# Editing a minibinder against a glutathione transferase

A phenylalanine on a loop is the most distinctive residue of this site on a glutathione transferase from Pseudomonadota. All structures and binding outcomes here come from computation, not experiment.

Target: MIIYGARVSPFVRKVIVFAAEKELAVEVKPGGFGQGGEIFAQASPFGKIPAFQDGDFLISDSSAIITYMDAVQPEPNLIPLEPKARARTIWYEEFGDTIVQAAGAAIFFNRVVAPLMGMPQDLAAAEKAEAEALPRVLDYIEKTLPDSGFLVEDRFTLADIAVVCPLMNVGYCDTVQIADRWPKVGQWMERMRARPSFAAALEIEIPQIEKMKDKLK

Starting 92-residue binder: KESKKEQFLRRLAEFLSQFSGNSDDVDNFDIILSDDPDTFVKMLLSVVKSNPDAFLEVFFALIDLTDDDDDDDDVIDEILEFFRSMVKRVLQ

That residue, target Phe33, meets binder helices 1 and 4. Helices 4 and 5 cover a hydrophobic target patch including Phe108, Val113, Met117 and Met119, and reach target Met212 and Lys215. Each step edits the running best, and only improvements carry forward.

## Step 1: L12Q/D77A

Binder Leu12 rests against target Phe33, and binder Asp77 forms a salt bridge with target Lys215. With both replaced, predicted affinity falls sharply. No reliable binding arrangement emerges, so contacts cannot show which edit is responsible.

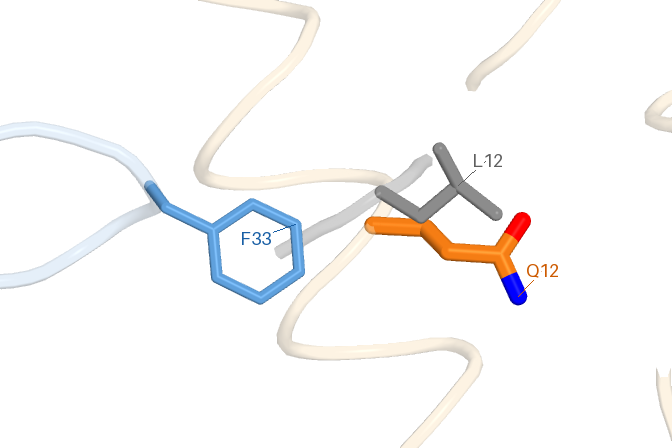
L12Q beside target Phe33, with the old side chain gray, the new one orange and the target blue. Each close-up shows one of several predicted models, with close polar atoms joined by dashes; a bond that most other predictions lack is treated as absent in the text.

## Step 2: L56T/F60Y

Binder Leu56 touches target Phe108 and Val113, while binder Phe60 lies against target Ala6, Val8 and Ser9. Predicted affinity rises sharply, making this the running best. Thr56 only grazes the target, whereas Tyr60 keeps the ring's contacts and adds target Ile49. Its hydroxyl may suit this partly polar spot, though neither edit is tested alone.

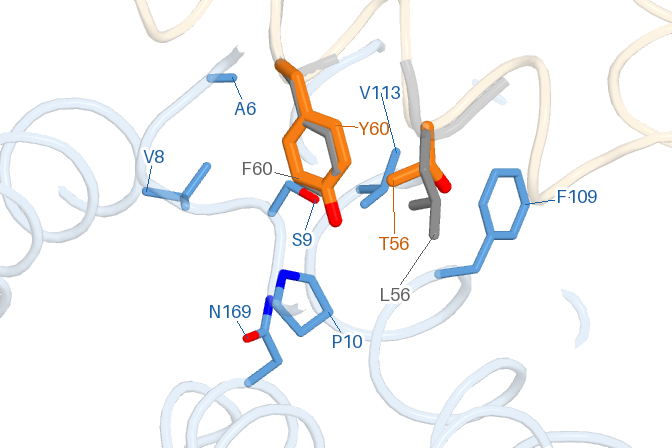
L56T/F60Y among target Val8, Ser9, Phe109, Val113 and Asn169.

## Step 3: L12Y/L62R

Binder Leu12 contacts target Phe33, and binder Leu62 meets target Met117 and Met212. The edits bring a large fall in predicted affinity, and the complex cannot be modelled with confidence. Burying arginine's charge between methionines is a plausible cause, as is tyrosine's bulk.

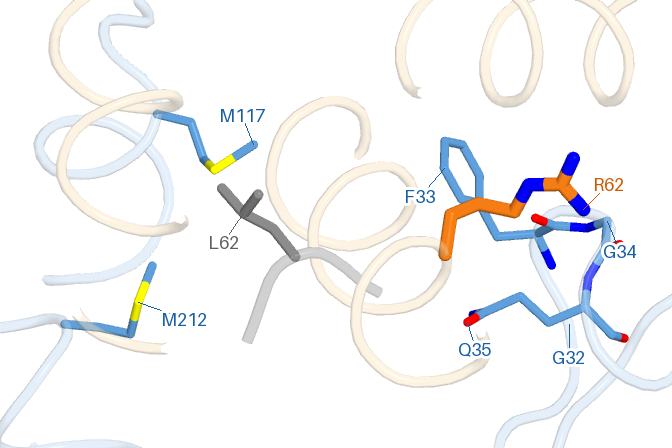
L62R laid onto the earlier design's pose, near target Phe33, Met117 and Met212.

## Step 4: R11M/M86K

Binder Arg11 leans on target Phe33; binder Met86 has no lasting target contact. Predicted affinity rises, and both edits are kept. Met11 touches target Phe33 and Gln35, binder Glu14 joins that loop, and binder Phe8 shifts from Phe33 to target Met117. Lys86 stays off the interface, so an uncharged chain beside the ring is the likelier benefit.

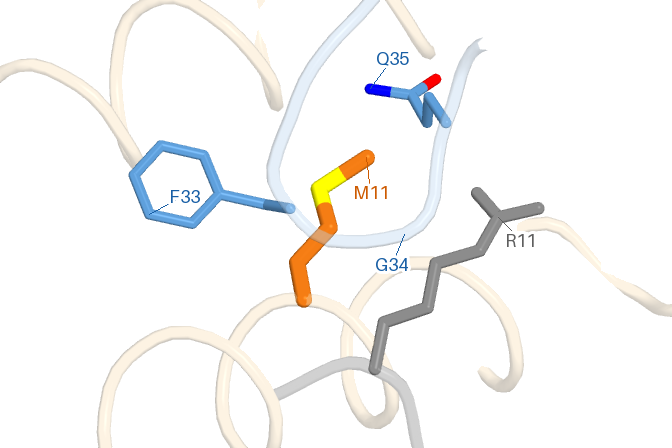
R11M beside target Phe33, Gly34 and Gln35.

## Step 5: L62A/R84E

Binder Leu62 covers target Met117, and binder Arg84 hydrogen-bonds to the backbone of target Leu116 in the running best. Here predicted affinity falls. Ala62 scarcely reaches Met117, and Glu84, unable to donate that bond, loses steady contact. Either loss could matter.

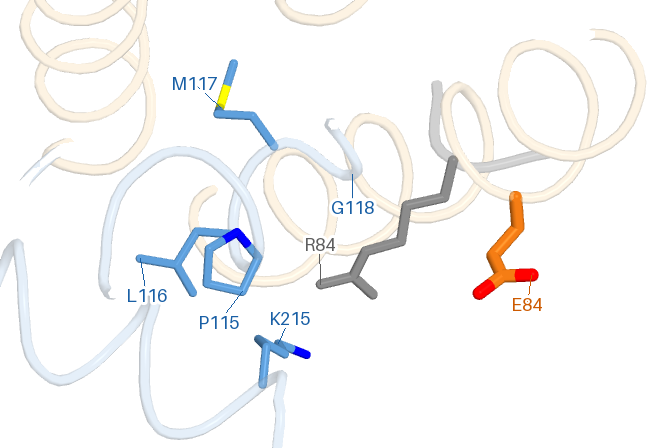
R84E near target Leu116, Gly118 and Lys215.

## Step 6: F15L/F55K

Binder Phe15 meets target Phe33, while binder Phe55 spans target Phe109, Val113, Met117 and Met119. Predicted affinity falls steeply. Leu15 still touches Phe33, but Lys55 retains only Phe109. Replacing a broad ring with a charge on this greasy patch probably does much of the damage.

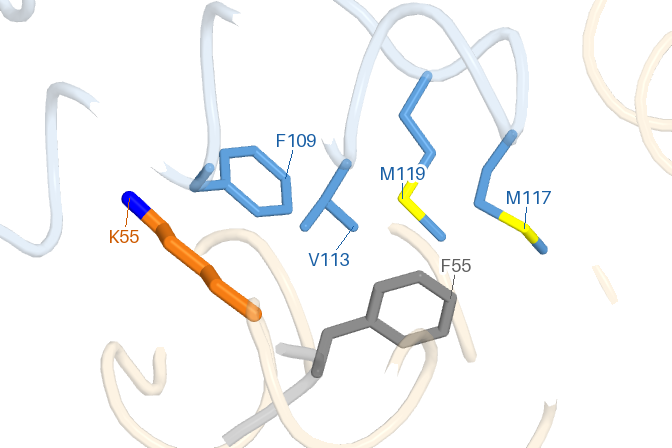
F55K against target Phe109, Val113, Met117 and Met119.

## Step 7: V58Y/L62A

Binder Val58 and Leu62 touch target Phe33 and Met117, respectively. With one enlarged and the other trimmed, predicted affinity falls. Tyr58 reaches both target residues, while Ala62 again only brushes Met117. The added ring apparently cannot replace leucine's packing, or carries its own cost.

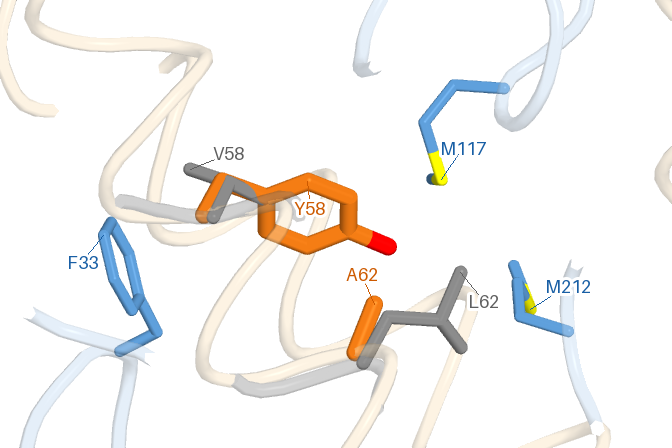
V58Y/L62A with target Phe33, Met117 and Met212.

## Step 8: E57L/F83Y

Binder Glu57 lies along target Phe33, and binder Phe83 contacts target Met117 and Met119. The result is a fall in predicted affinity. Leu57 keeps the Phe33 contact, but Tyr83 loses Met119, perhaps because a hydroxyl fits poorly among methionines.

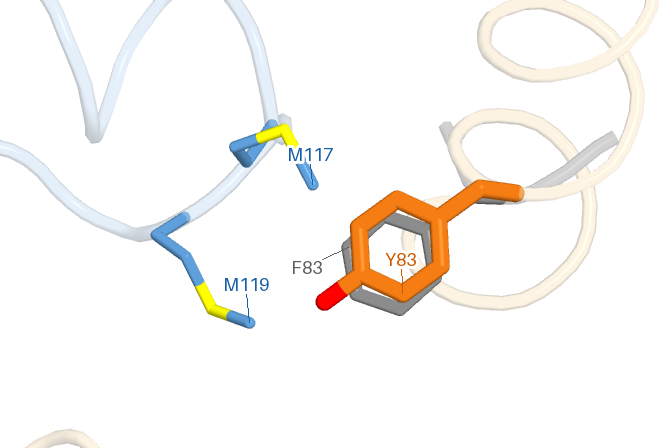
F83Y beside target Met117 and Met119.

## Step 9: V58T/R84M

Binder Val58 abuts target Phe33, and binder Arg84 bonds to the target backbone at Leu116. Predicted affinity falls with this pair. Thr58 still meets Phe33, while Met84 touches target Gly118 without a hydrogen bond. The missing bond may matter, although step 2 improves despite losing it. Threonine's polarity beside the ring is another candidate.

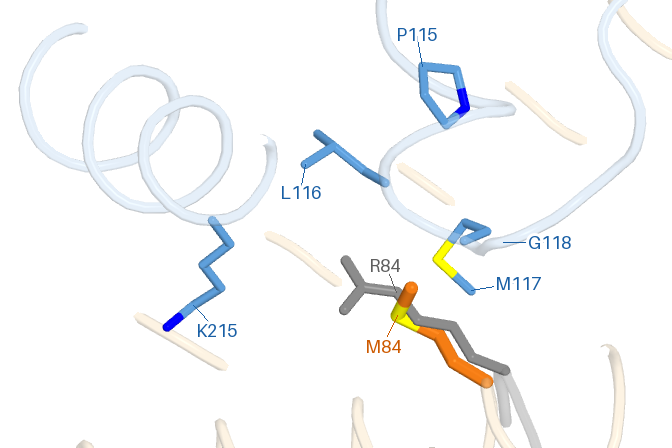
R84M near target Leu116, Gly118 and Lys215.

## Step 10: Y60M/I76Q

Binder Tyr60 now contacts target Val8, Ser9, Pro10 and Phe108 and hydrogen-bonds to Asn169. Binder Ile76 touches target Lys211, Met212 and Lys215. When both change, predicted affinity falls. Met60 keeps only Val8 and Ser9, and Gln76 loses Lys211. Methionine likely cannot stand in for tyrosine's ring and hydroxyl.

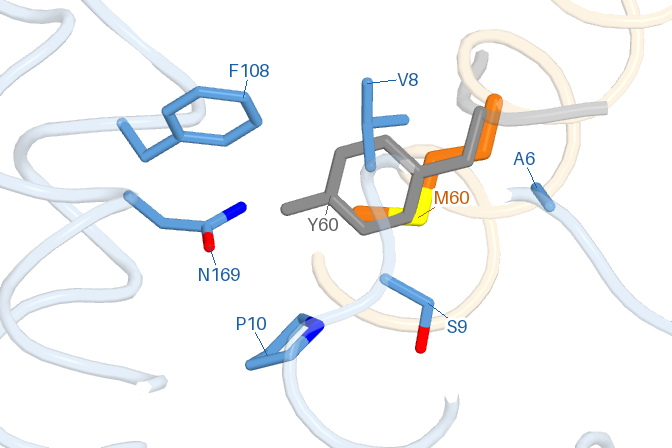
Y60M among target Val8, Ser9, Pro10, Phe108 and Asn169.

## Step 11: M11N/Y60S

Binder Met11 touches target Phe33 and Gln35, while binder Tyr60 reaches from target Val8 to Asn169. Predicted affinity falls a long way. Asn11 gains a hydrogen bond to Phe33's backbone, but Ser60 contacts only target Ala6. Vacating tyrosine's space probably outweighs the new bond.

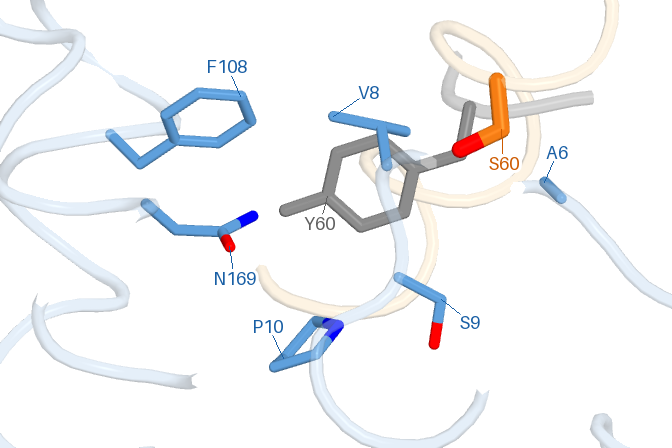
Y60S among target Ala6, Val8, Phe108 and Asn169.

## Step 12: M11R/V58I

Binder Met11 and Val58 both border target Phe33. Restoring arginine while enlarging valine makes predicted affinity fall sharply. Both new residues still touch Phe33, but binder Glu14 leaves that loop and binder Phe8 leaves target Met117, reversing the shifts of step 4. This fall exceeds that earlier rise, so crowding by Ile58 may contribute.

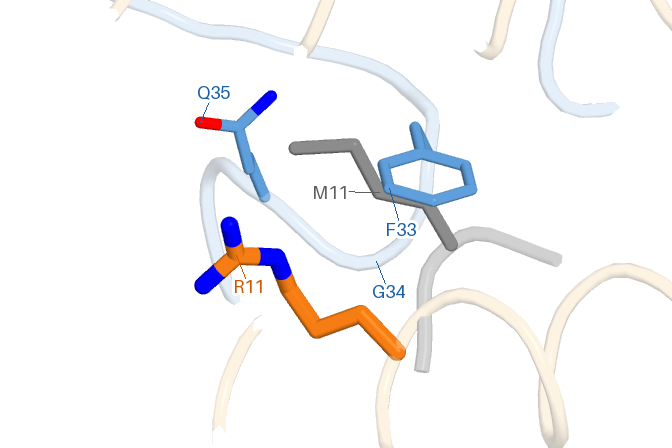
M11R beside target Phe33, Gly34 and Gln35.

## Step 13: F15R/E57D

Binder Phe15 and Glu57 each contact target Phe33. A steep fall in predicted affinity follows their replacement. Arg15 still touches the ring but sits near target Lys48, suggesting repulsion between positive charges, and the shorter Asp57 hardly reaches Phe33.

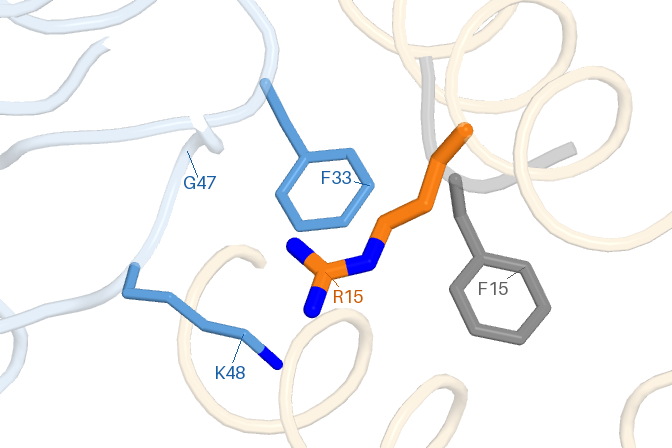
F15R with target Phe33, Gly47 and Lys48.

## Step 14: F19Q/D67S

Binder Phe19 only grazes target Phe33, and binder Asp67, in a loop, hydrogen-bonds to target Gln208. Predicted affinity rises, giving a new running best. Gln19 makes no steady contact, and Ser67 touches Gln208 without the bond. These contacts do not explain the gain. The binder may settle more snugly, since its Ala61 now meets target Phe33 and its Leu62 and Leu80 meet target Met212.

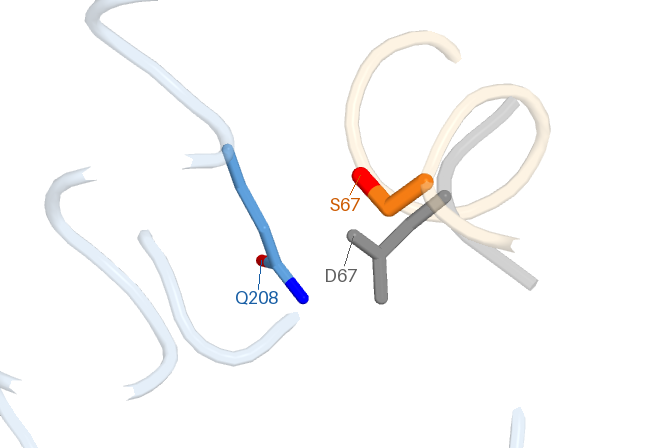
D67S beside target Gln208.

## Step 15: F15P/I63A

Binder Phe15 rests on target Phe33, while binder Ile63 nestles among target Val8, Gln208, Ile209 and Met212. Predicted affinity falls heavily. Pro15 keeps its contact, but Ala63 retains only Val8. Alanine likely leaves a cavity, and proline may distort helix 1.

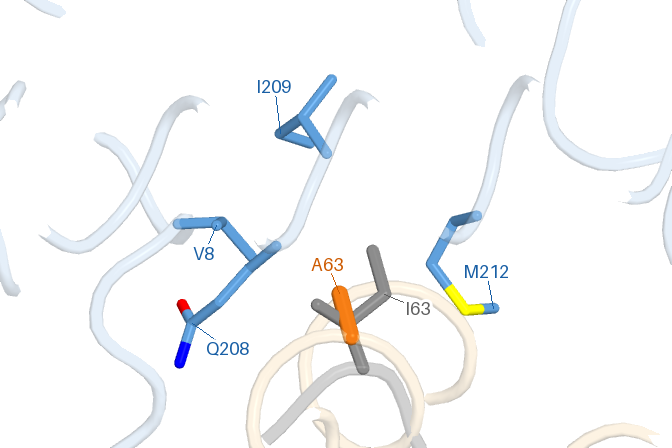
I63A among target Val8, Gln208, Ile209 and Met212.

## Step 16: E2L/L65I

Binder Glu2 has no regular target partner, and binder Leu65 just brushes target Gln35. Predicted affinity holds about level, so the running best stands. Leu2 stays off the interface and Ile65 settles against Gln35, apparently too peripheral a contact to matter.

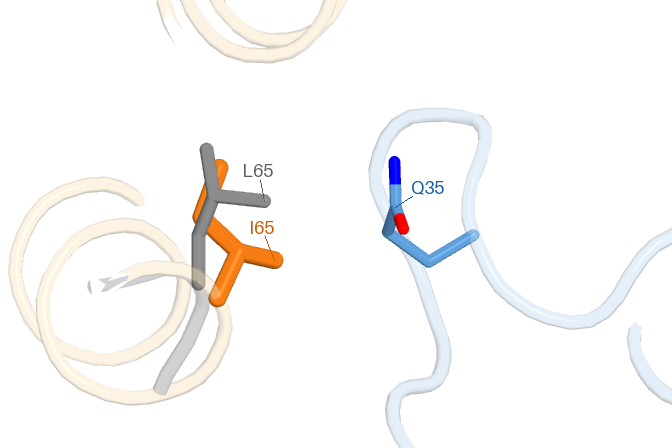
L65I beside target Gln35.

## Step 17: D69S/D77E

Binder Asp69 lacks steady target contact, while binder Asp77 forms the salt bridge to target Lys215. Predicted affinity is essentially unchanged, and neither edit is kept. Ser69 grazes target Lys211, and Glu77 only skims Lys215. The bridge therefore seems dispensable, which casts suspicion on L12Q in step 1.

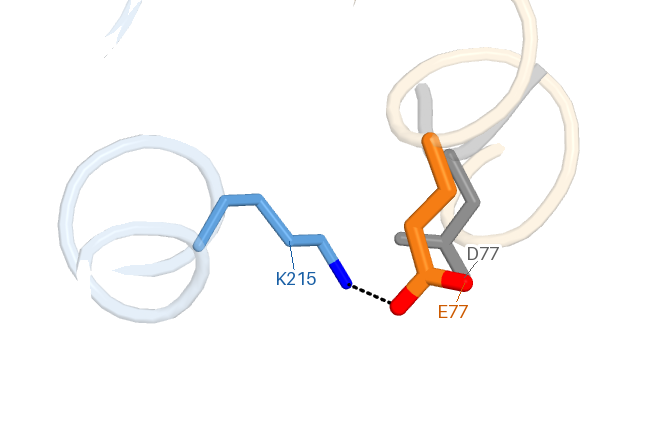
D77E beside target Lys215.

## What this target wants from a binder

The overall best comes from step 14 and carries R11M/F19Q/L56T/F60Y/D67S/M86K. Its predicted affinity is far above the starting design's, and its interface is confidently modelled.

Final binder: KESKKEQFLRMLAEFLSQQSGNSDDVDNFDIILSDDPDTFVKMLLSVVKSNPDAFTEVFYALIDLTSDDDDDDDVIDEILEFFRSKVKRVLQ

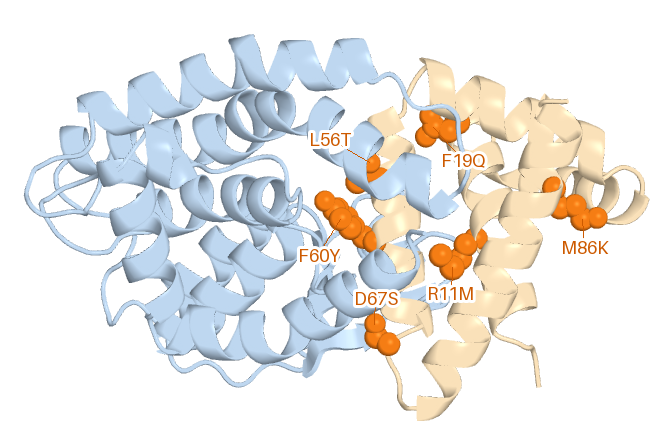
The final complex, with the target pale blue, the binder pale orange and side chains changed from the start as orange spheres.

The predictions favor broad hydrophobic coverage from binder helix 4. Its Phe55 and Phe59 lie over target Val113 and Met117, and its Leu62 and Ile63 fill the space beside target Met212. Binder position 60 does best as tyrosine, whose ring meets target Pro10 and Phe108 while its hydroxyl can bond to Asn169. On helix 5, binder Ile76, Leu80 and Phe83 extend the nonpolar surface, and Arg84 bonds to the target backbone.

Around target Phe33, the favored binder residues are a flexible, uncharged Met11, an aromatic Phe15, a small nonpolar Val58 and a Glu57 long enough to reach the ring. Leu12 also looks worth keeping.

Because the edits come in pairs, these preferences are inferences. The predictions disfavor charges at binder positions 55 and 62, small side chains at 60, 62 and 63, a positive charge near target Lys48, and proline within helix 1.